The target is ketopantoate hydroxymethyltransferase from Brevibacillus, possibly just one domain of it.

Target sequence: MLTDHLLEGQANALESAFYSAEVELDDKIVPVSLLKIRQSVDKVTFLIRLSASMTGIVTKCIVKDVNGQVVWEDCLQMEKPNREITLSIPIELQWKAGE

Starting minibinder sequence: NYVMEFSLTHDLKEEKLVIRANDKVEELPNVDKDAPEEEVIEKMIELLRAFGEKNPGKKGLAQYLIDFLESEL

The structures and effects described here all come from computer models, and none has been checked in the laboratory.

## Positions 22, 41 and 60

What happens when the starting binder takes N22D, I41F and G60I? The variant is predicted to bind much more weakly, so the starting sequence remains the working design.

In a binder loop, N22 forms a hydrogen bond with the target's D74, whereas D22 puts one negative charge beside another, a likely source of repulsion. The larger helix residues both extend their reach, F41 from the target's L6 to L2 and W95 as well, and I60 across its Q69, V70 and V71. Extra contact evidently does not ensure a better design.

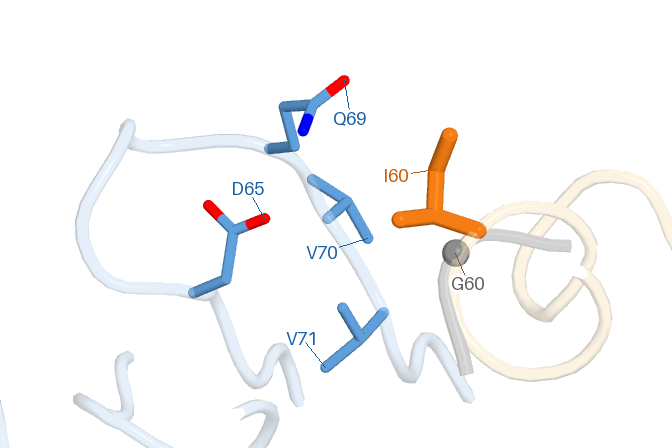
G60I is shown beside the target's D65, Q69, V70 and V71, with the old residue in gray, the new in orange and the target's residues in blue. Each close-up shows one of several predicted models, with close polar atoms joined by dashes; the text counts only contacts that most of the models share.

## Positions 2, 5 and 10

How does the binder fare with Y2N, E5P and H10F? This variant outperforms the start in silico and becomes the working design, with all three substitutions.

Y2 lies along the target's L76 to M78, while N2 moves to L87 and makes a backbone hydrogen bond with S88, as the binder's M4 now does too. P5 meets the target's P90, as E5 did. In the binder's first strand, F10 keeps the histidine's backbone bonds to the target's Q94 and K96 and adds contact with W95. Longer strand pairing and a nonpolar neighbor for the tryptophan could both contribute.

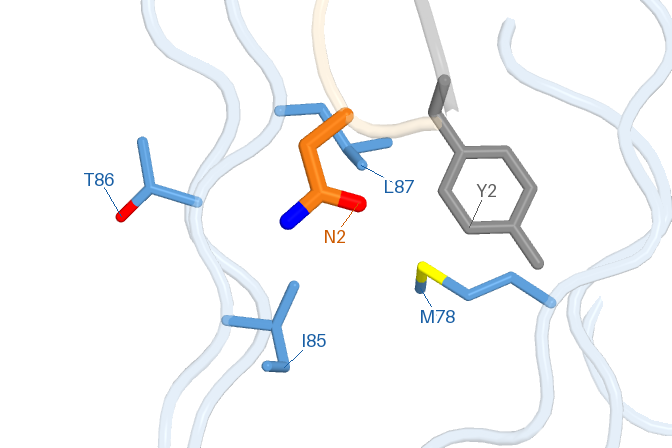
Y2N is shown near the target's M78, I85, T86 and L87, with the old binder laid onto the new pose.

## Positions 12 and 58

What do the loop substitutions L12F and K58A do together? The predicted effect is strongly negative, and neither is kept.

F12 retains the leucine's contacts with the target's K96 and A97 and adds W95. A58 still touches the target's W72, but loses the lysine's salt bridge to D74 and its hydrogen bond to the E73 backbone. Those polar links are the likelier cause, though the phenylalanine cannot be cleared.

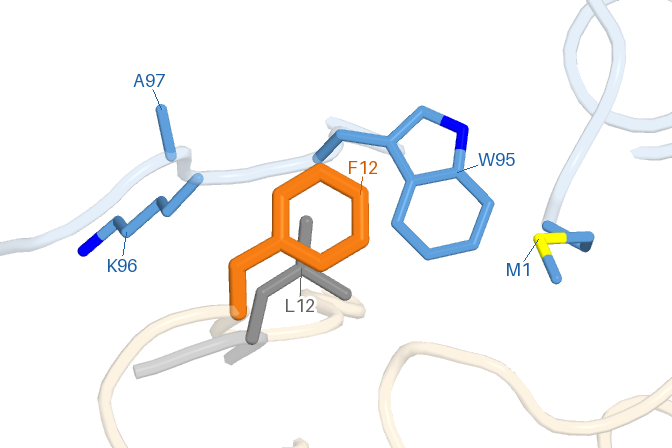
L12F appears with the target's M1, W95, K96 and A97.

## Positions 8, 9 and 12

Do L8I, T9R and L12N make a difference? In silico they make essentially none, and the working design stands.

I8 preserves the strand's backbone bonds to the target's E92 and Q94 and reaches W95. R9 gives up the threonine's hydrogen bond to the target's Q94, and N12 trades K96 and A97 for G98. Binder residues 10 and 12 both lose their backbone bonds to K96, so this end of the pairing may have some slack.

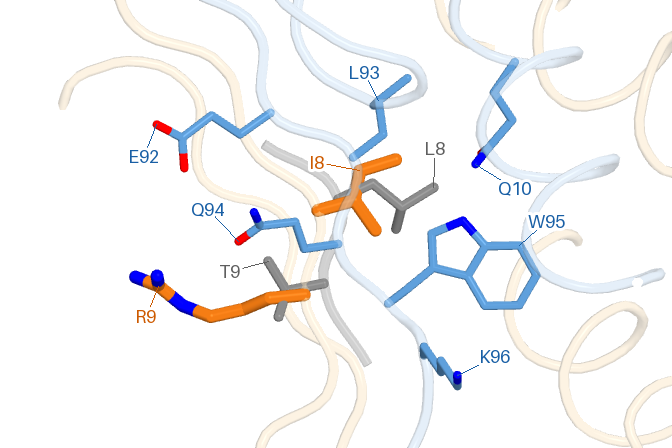
L8I and T9R are drawn with the target's Q10 and E92 through K96.

## Positions 6 and 65

What follows from F6Y in the binder's strand and L65A in its second helix? The pair is expected to hurt badly and is dropped.

F6 rests against the target's W72 and I91, with backbone bonds to P90 and E92. Y6 loses those bonds and exchanges I91 for I89, perhaps because a hydroxyl suits this oily site poorly. Meanwhile, L65 covers the target's Q10 and L14, but the short A65 only grazes Q10. Either loss could be costly.

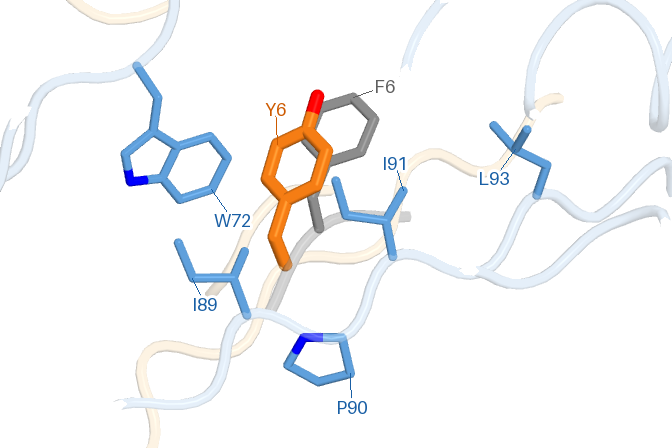
F6Y is seen among the target's W72, I89, P90, I91 and L93.

## Positions 12 and 37

Where do L12Q and E37L lead? The variant is predicted to bind more tightly, and both substitutions enter the working design.

Q12 makes the same contacts with the target's K96 and A97 as the leucine. On the binder's first helix, E37 lies against the target's L2 and L6, and L37 meets L6 and W95. Replacing a charge with a hydrocarbon among these nonpolar residues is a plausible benefit, although the two effects cannot be separated.

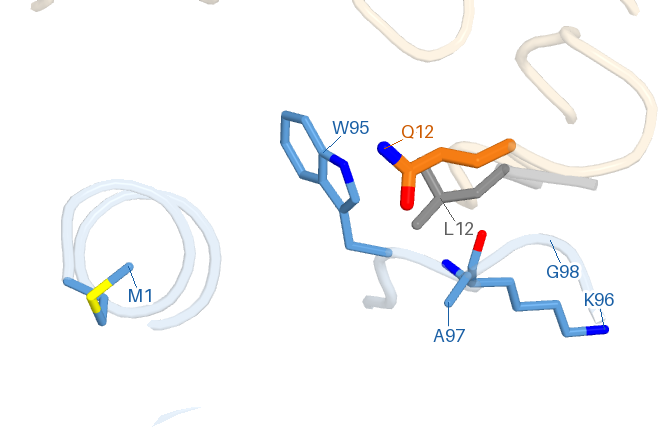
L12Q is shown with the target's M1 and W95 through G98.

## Positions 61 and 64

How does the binder's second helix respond to L61F and Y64F? This variant underperforms by a wide margin in silico and is set aside.

L61 nestles among the target's L14, F18, V71 and W72. F61 swaps side-chain contact with V71 for I91, and its rigid ring may fit awkwardly, since the binder's nearby K58 and L65 each lose an interaction. F64 stays against the target's A17, D65 and V71 but lacks the hydroxyl that bonded to D65.

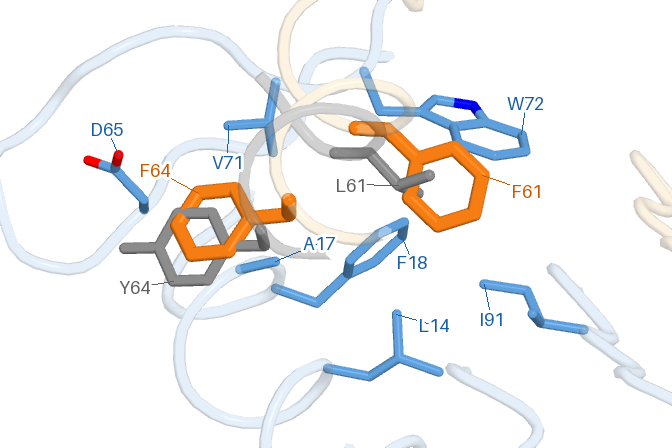
L61F and Y64F appear with the target's L14, A17, F18, D65, V71, W72 and I91.

## Positions 11 and 41

What about D11E together with I41A? They are expected to weaken binding greatly, so the working design keeps D11 and I41.

The longer E11, on the binder's strand, settles against the target's K96, which D11 only brushes. A41 loses the isoleucine's hold on the target's L6, probably leaving a gap. With both a larger and a smaller residue at 41 appearing in poor variants, a medium size may suit it, though neither was tried alone.

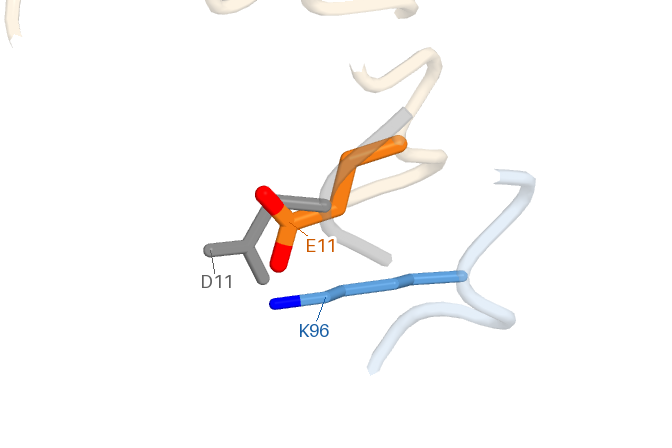
D11E is drawn next to the target's K96.

## Positions 61 and 68

What comes of combining L61M and F68Y? The predicted effect is positive, and the working design adopts both.

M61 keeps the leucine's contacts with the target's L14, F18, V71 and W72, and its flexible chain may adapt better than a ring. Further along the binder helix, Y68 covers the target's L6, G9 and Q10 just as F68 did, while its hydroxyl adds a hydrogen bond to the H5 backbone. That bond is an appealing explanation, but methionine may share the credit.

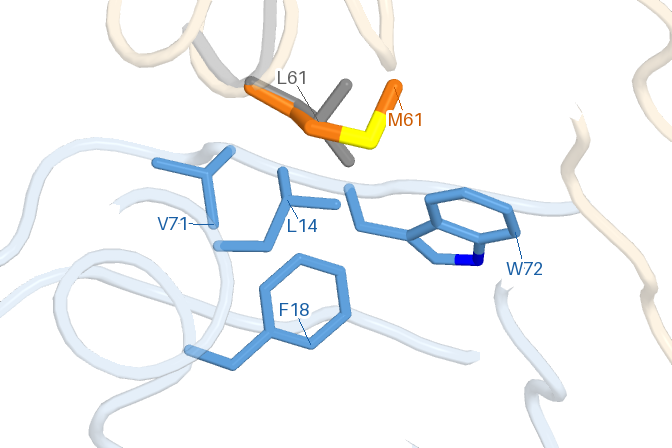
L61M is shown among the target's L14, F18, V71 and W72.

## Positions 58, 64 and 65

How do K58E, Y64E and L65P affect the complex? The variant falls far behind in silico and is not pursued.

The model cannot place this binder reliably, so its contacts are unknown. Chemistry suggests that glutamates at 58 and 64 would be repelled by the target's D74 and D65, the partners of the old lysine and tyrosine. Proline may also disrupt the binder helix while removing the leucine that covered the target's Q10 and L14.

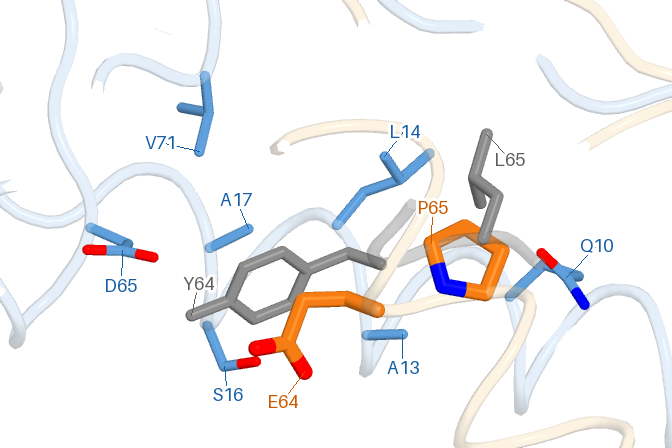
Y64E and L65P are drawn with the target's Q10, A13, L14, S16, A17, D65 and V71.

## Positions 64 and 65

What if Y64F is paired with L65M? Binding is predicted to be weaker, and the working design is unchanged.

M65 touches the target's Q10 and L14 as the leucine does, and F64 keeps the tyrosine's neighbors while again losing the hydrogen bond to the target's D65. Both variants containing Y64F underperform, which suggests that this bond matters, though each carries another substitution.

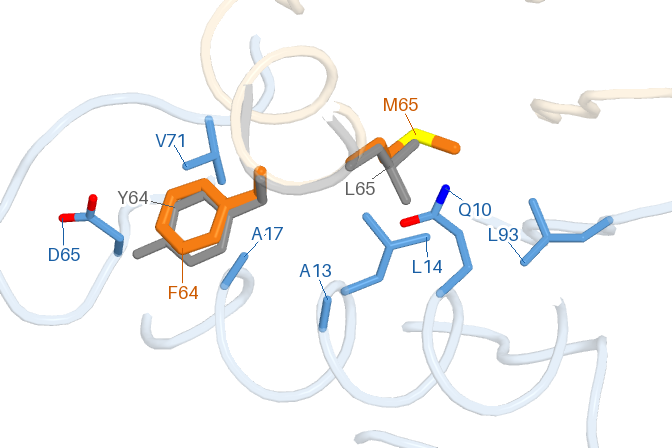
Y64F and L65M appear with the target's Q10, A13, L14, A17, D65, V71 and L93.

## Positions 5 and 33

What do the arginines of P5R and K33R bring? The predicted effect is neutral, and neither is carried forward.

R5 only skims the target's W72 and P90, where P5 sat against P90, so that contact seems dispensable. The binder's loop position 33 has no lasting contact with the target as either lysine or arginine.

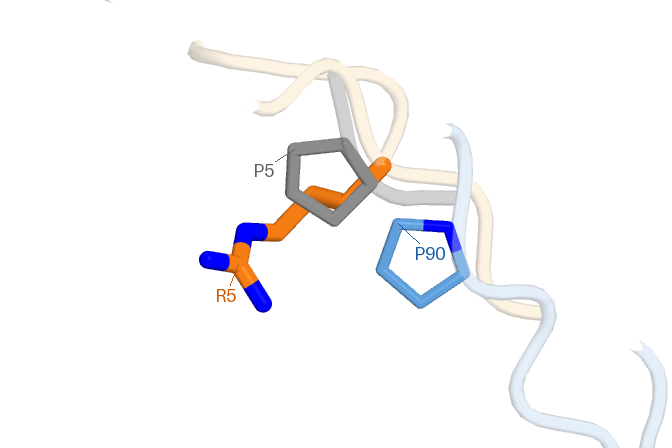
P5R is shown beside the target's P90.

## Positions 10 and 64

How do F10Y and Y64W compare with the rings they replace? The variant performs about as well in silico, leaving the working design in place.

Y10 stays against the target's W95, though it loses the backbone bond to K96. W64 exchanges the target's V71 for S16 and keeps contact with A17 and the hydrogen bond to D65. Tryptophan, like tyrosine, has a ring bearing a donor, which may be what this site needs.

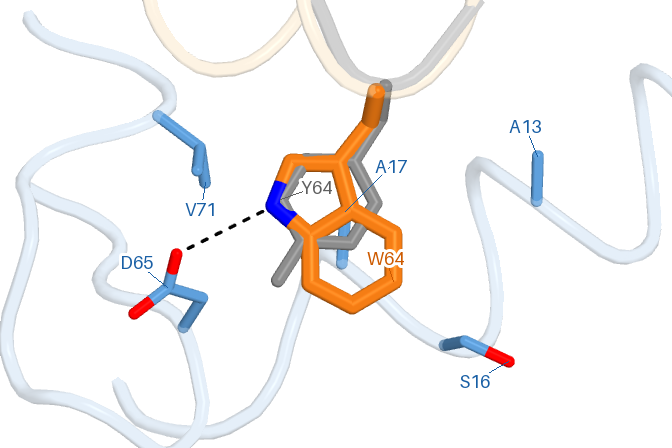
Y64W is seen with the target's A13, S16, A17, D65 and V71.

## Positions 8, 12 and 72

What is the result of L8F, Q12E and E72K? Predicted binding hardly changes, and none of them is retained.

F8 maintains the backbone bonds to the target's E92 and Q94. E12 makes hydrogen bonds with the target's W95, K96 and G98 in place of the glutamine's bond to A97. Near the end of the binder's second helix, K72 loses the glutamate's bond to the target's H5 and most contact with L6. These changes may cancel, or each may matter little.

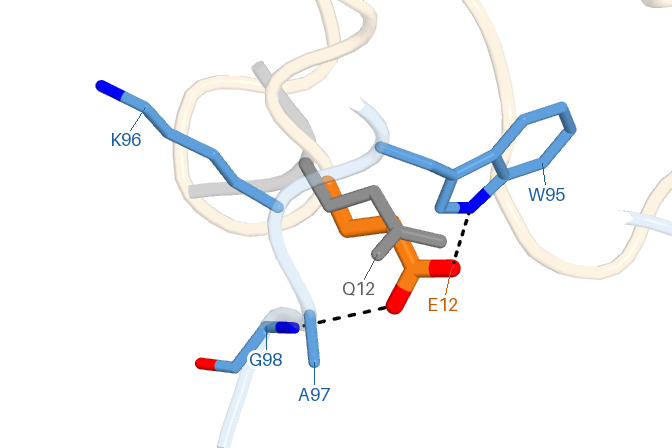
Q12E is drawn with the target's W95, K96, A97 and G98.

## Positions 69 and 72

How does the end of that helix take L69A and E72L? They are expected to hurt, so both are left behind.

A69 scarcely reaches the target's Q10, which L69 covers. L72 stays against the target's L6 but cannot bond to H5. Because the previous variant loses that bond without a net cost, shortening residue 69 is the more suggestive change. The binder's L37 and I41 also part from the target's L6.

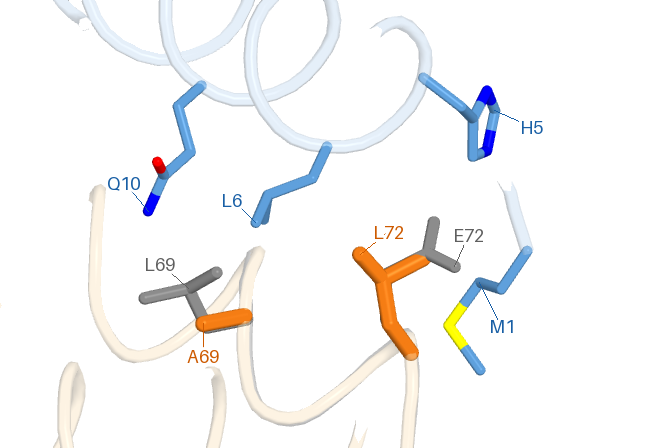
E72L and L69A appear with the target's M1, H5, L6 and Q10.

## Positions 8 and 68

What happens with L8S and Y68H? The predicted effect is large and negative, and the working design stays as it is.

The binder shifts on the target. S8 loses the leucine's backbone bonds to the target's E92 and Q94, and the binder's N2 and V3 let go too. H68 remains against the target's L6, G9 and Q10 but bonds to Q10 instead of H5. Since isoleucine and phenylalanine preserve the pairing at position 8, the strand may need a bulky nonpolar residue there.

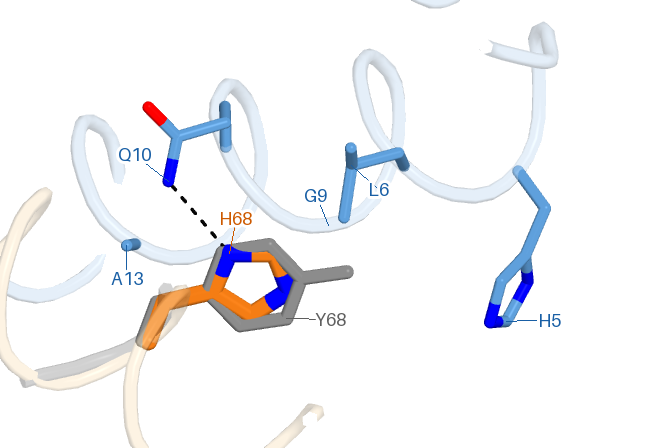
Y68H is shown with the target's H5, L6, G9, Q10 and A13.

## Positions 2 and 5

What do N2Y and P5S change? In silico the variant is roughly level with the working design, which keeps N2 and P5.

Y2 returns to the target's L76, giving up L87 and the backbone bond to S88, while S5 touches P90 as the proline does. Both positions look permissive, hinting that H10F may have mattered more in the earlier gain.

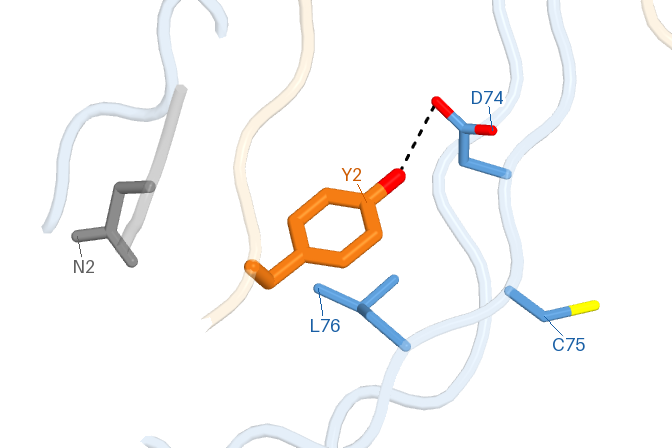
N2Y is shown near the target's D74, C75 and L76, with the old binder laid onto the new pose.

## Positions 65 and 68

What does the binder make of L65F and Y68F? The variant is predicted to bind far more weakly and is not adopted.

F65 adds the target's L93 to the leucine's Q10 and L14, while F68 keeps the tyrosine's ring contacts but loses its bond to the target's H5. Earlier working designs managed with F68, so crowding at 65 may contribute, although the contacts do not establish it.

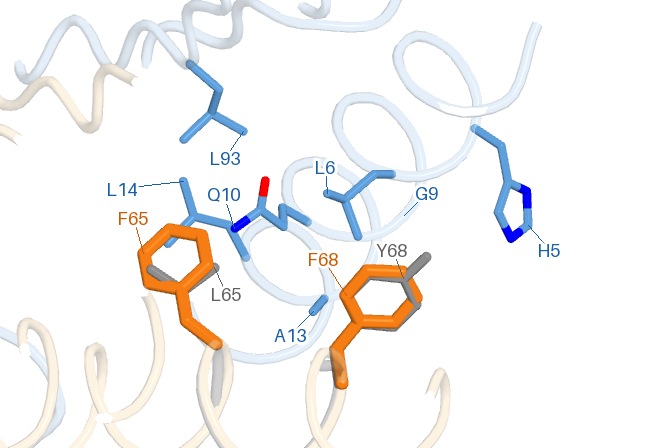
Y68F and L65F are drawn with the target's H5, L6, G9, Q10, A13, L14 and L93.

## What this target favors

The best design carries Y2N, E5P, H10F, L12Q, E37L, L61M and F68Y. It far outperforms the start in silico, and its interface is modelled with confidence.

Final sequence: NNVMPFSLTFDQKEEKLVIRANDKVEELPNVDKDAPLEEVIEKMIELLRAFGEKNPGKKGMAQYLIDYLESEL

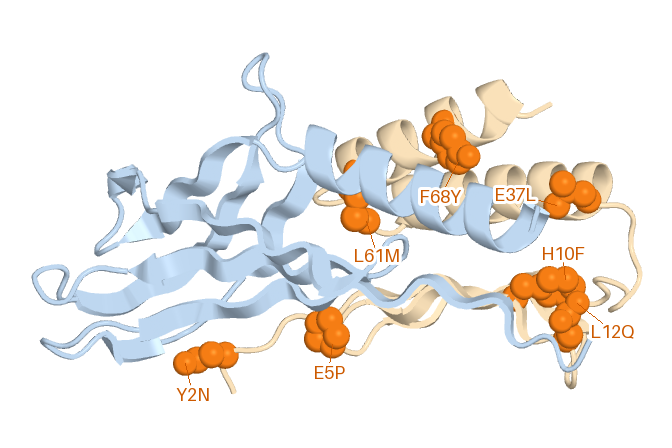
The whole final complex shows the target in pale blue and the binder in pale orange, with side chains that differ from the start as orange spheres.

The predictions favor a binder whose backbone pairs with the target from S88 to K96, with phenylalanine at binder position 6, a bulky nonpolar residue at 8 and an aromatic ring at 10. On the binder's first helix, they favor leucine at 37 and isoleucine at 41, facing the target's L6. The second helix does best with methionine at 61 in the target's L14, F18, V71 and W72 pocket, and leucines at 65 and 69. Its rings appear to benefit from donors: tyrosine or tryptophan at 64 for the target's D65, and tyrosine at 68 for the H5 backbone. The binder's N22 and K58 complement the target's D74, while binder positions 2, 5 and 33 allow variety and 12 accepts several polar residues.

The models argue against placing acidic residues near the target's D65 or D74, trimming interface side chains to alanine or serine, putting proline in the second helix, and forcing phenylalanine into binder positions 41, 61 or 65. Because every variant combines substitutions, these preferences for individual positions remain inferences.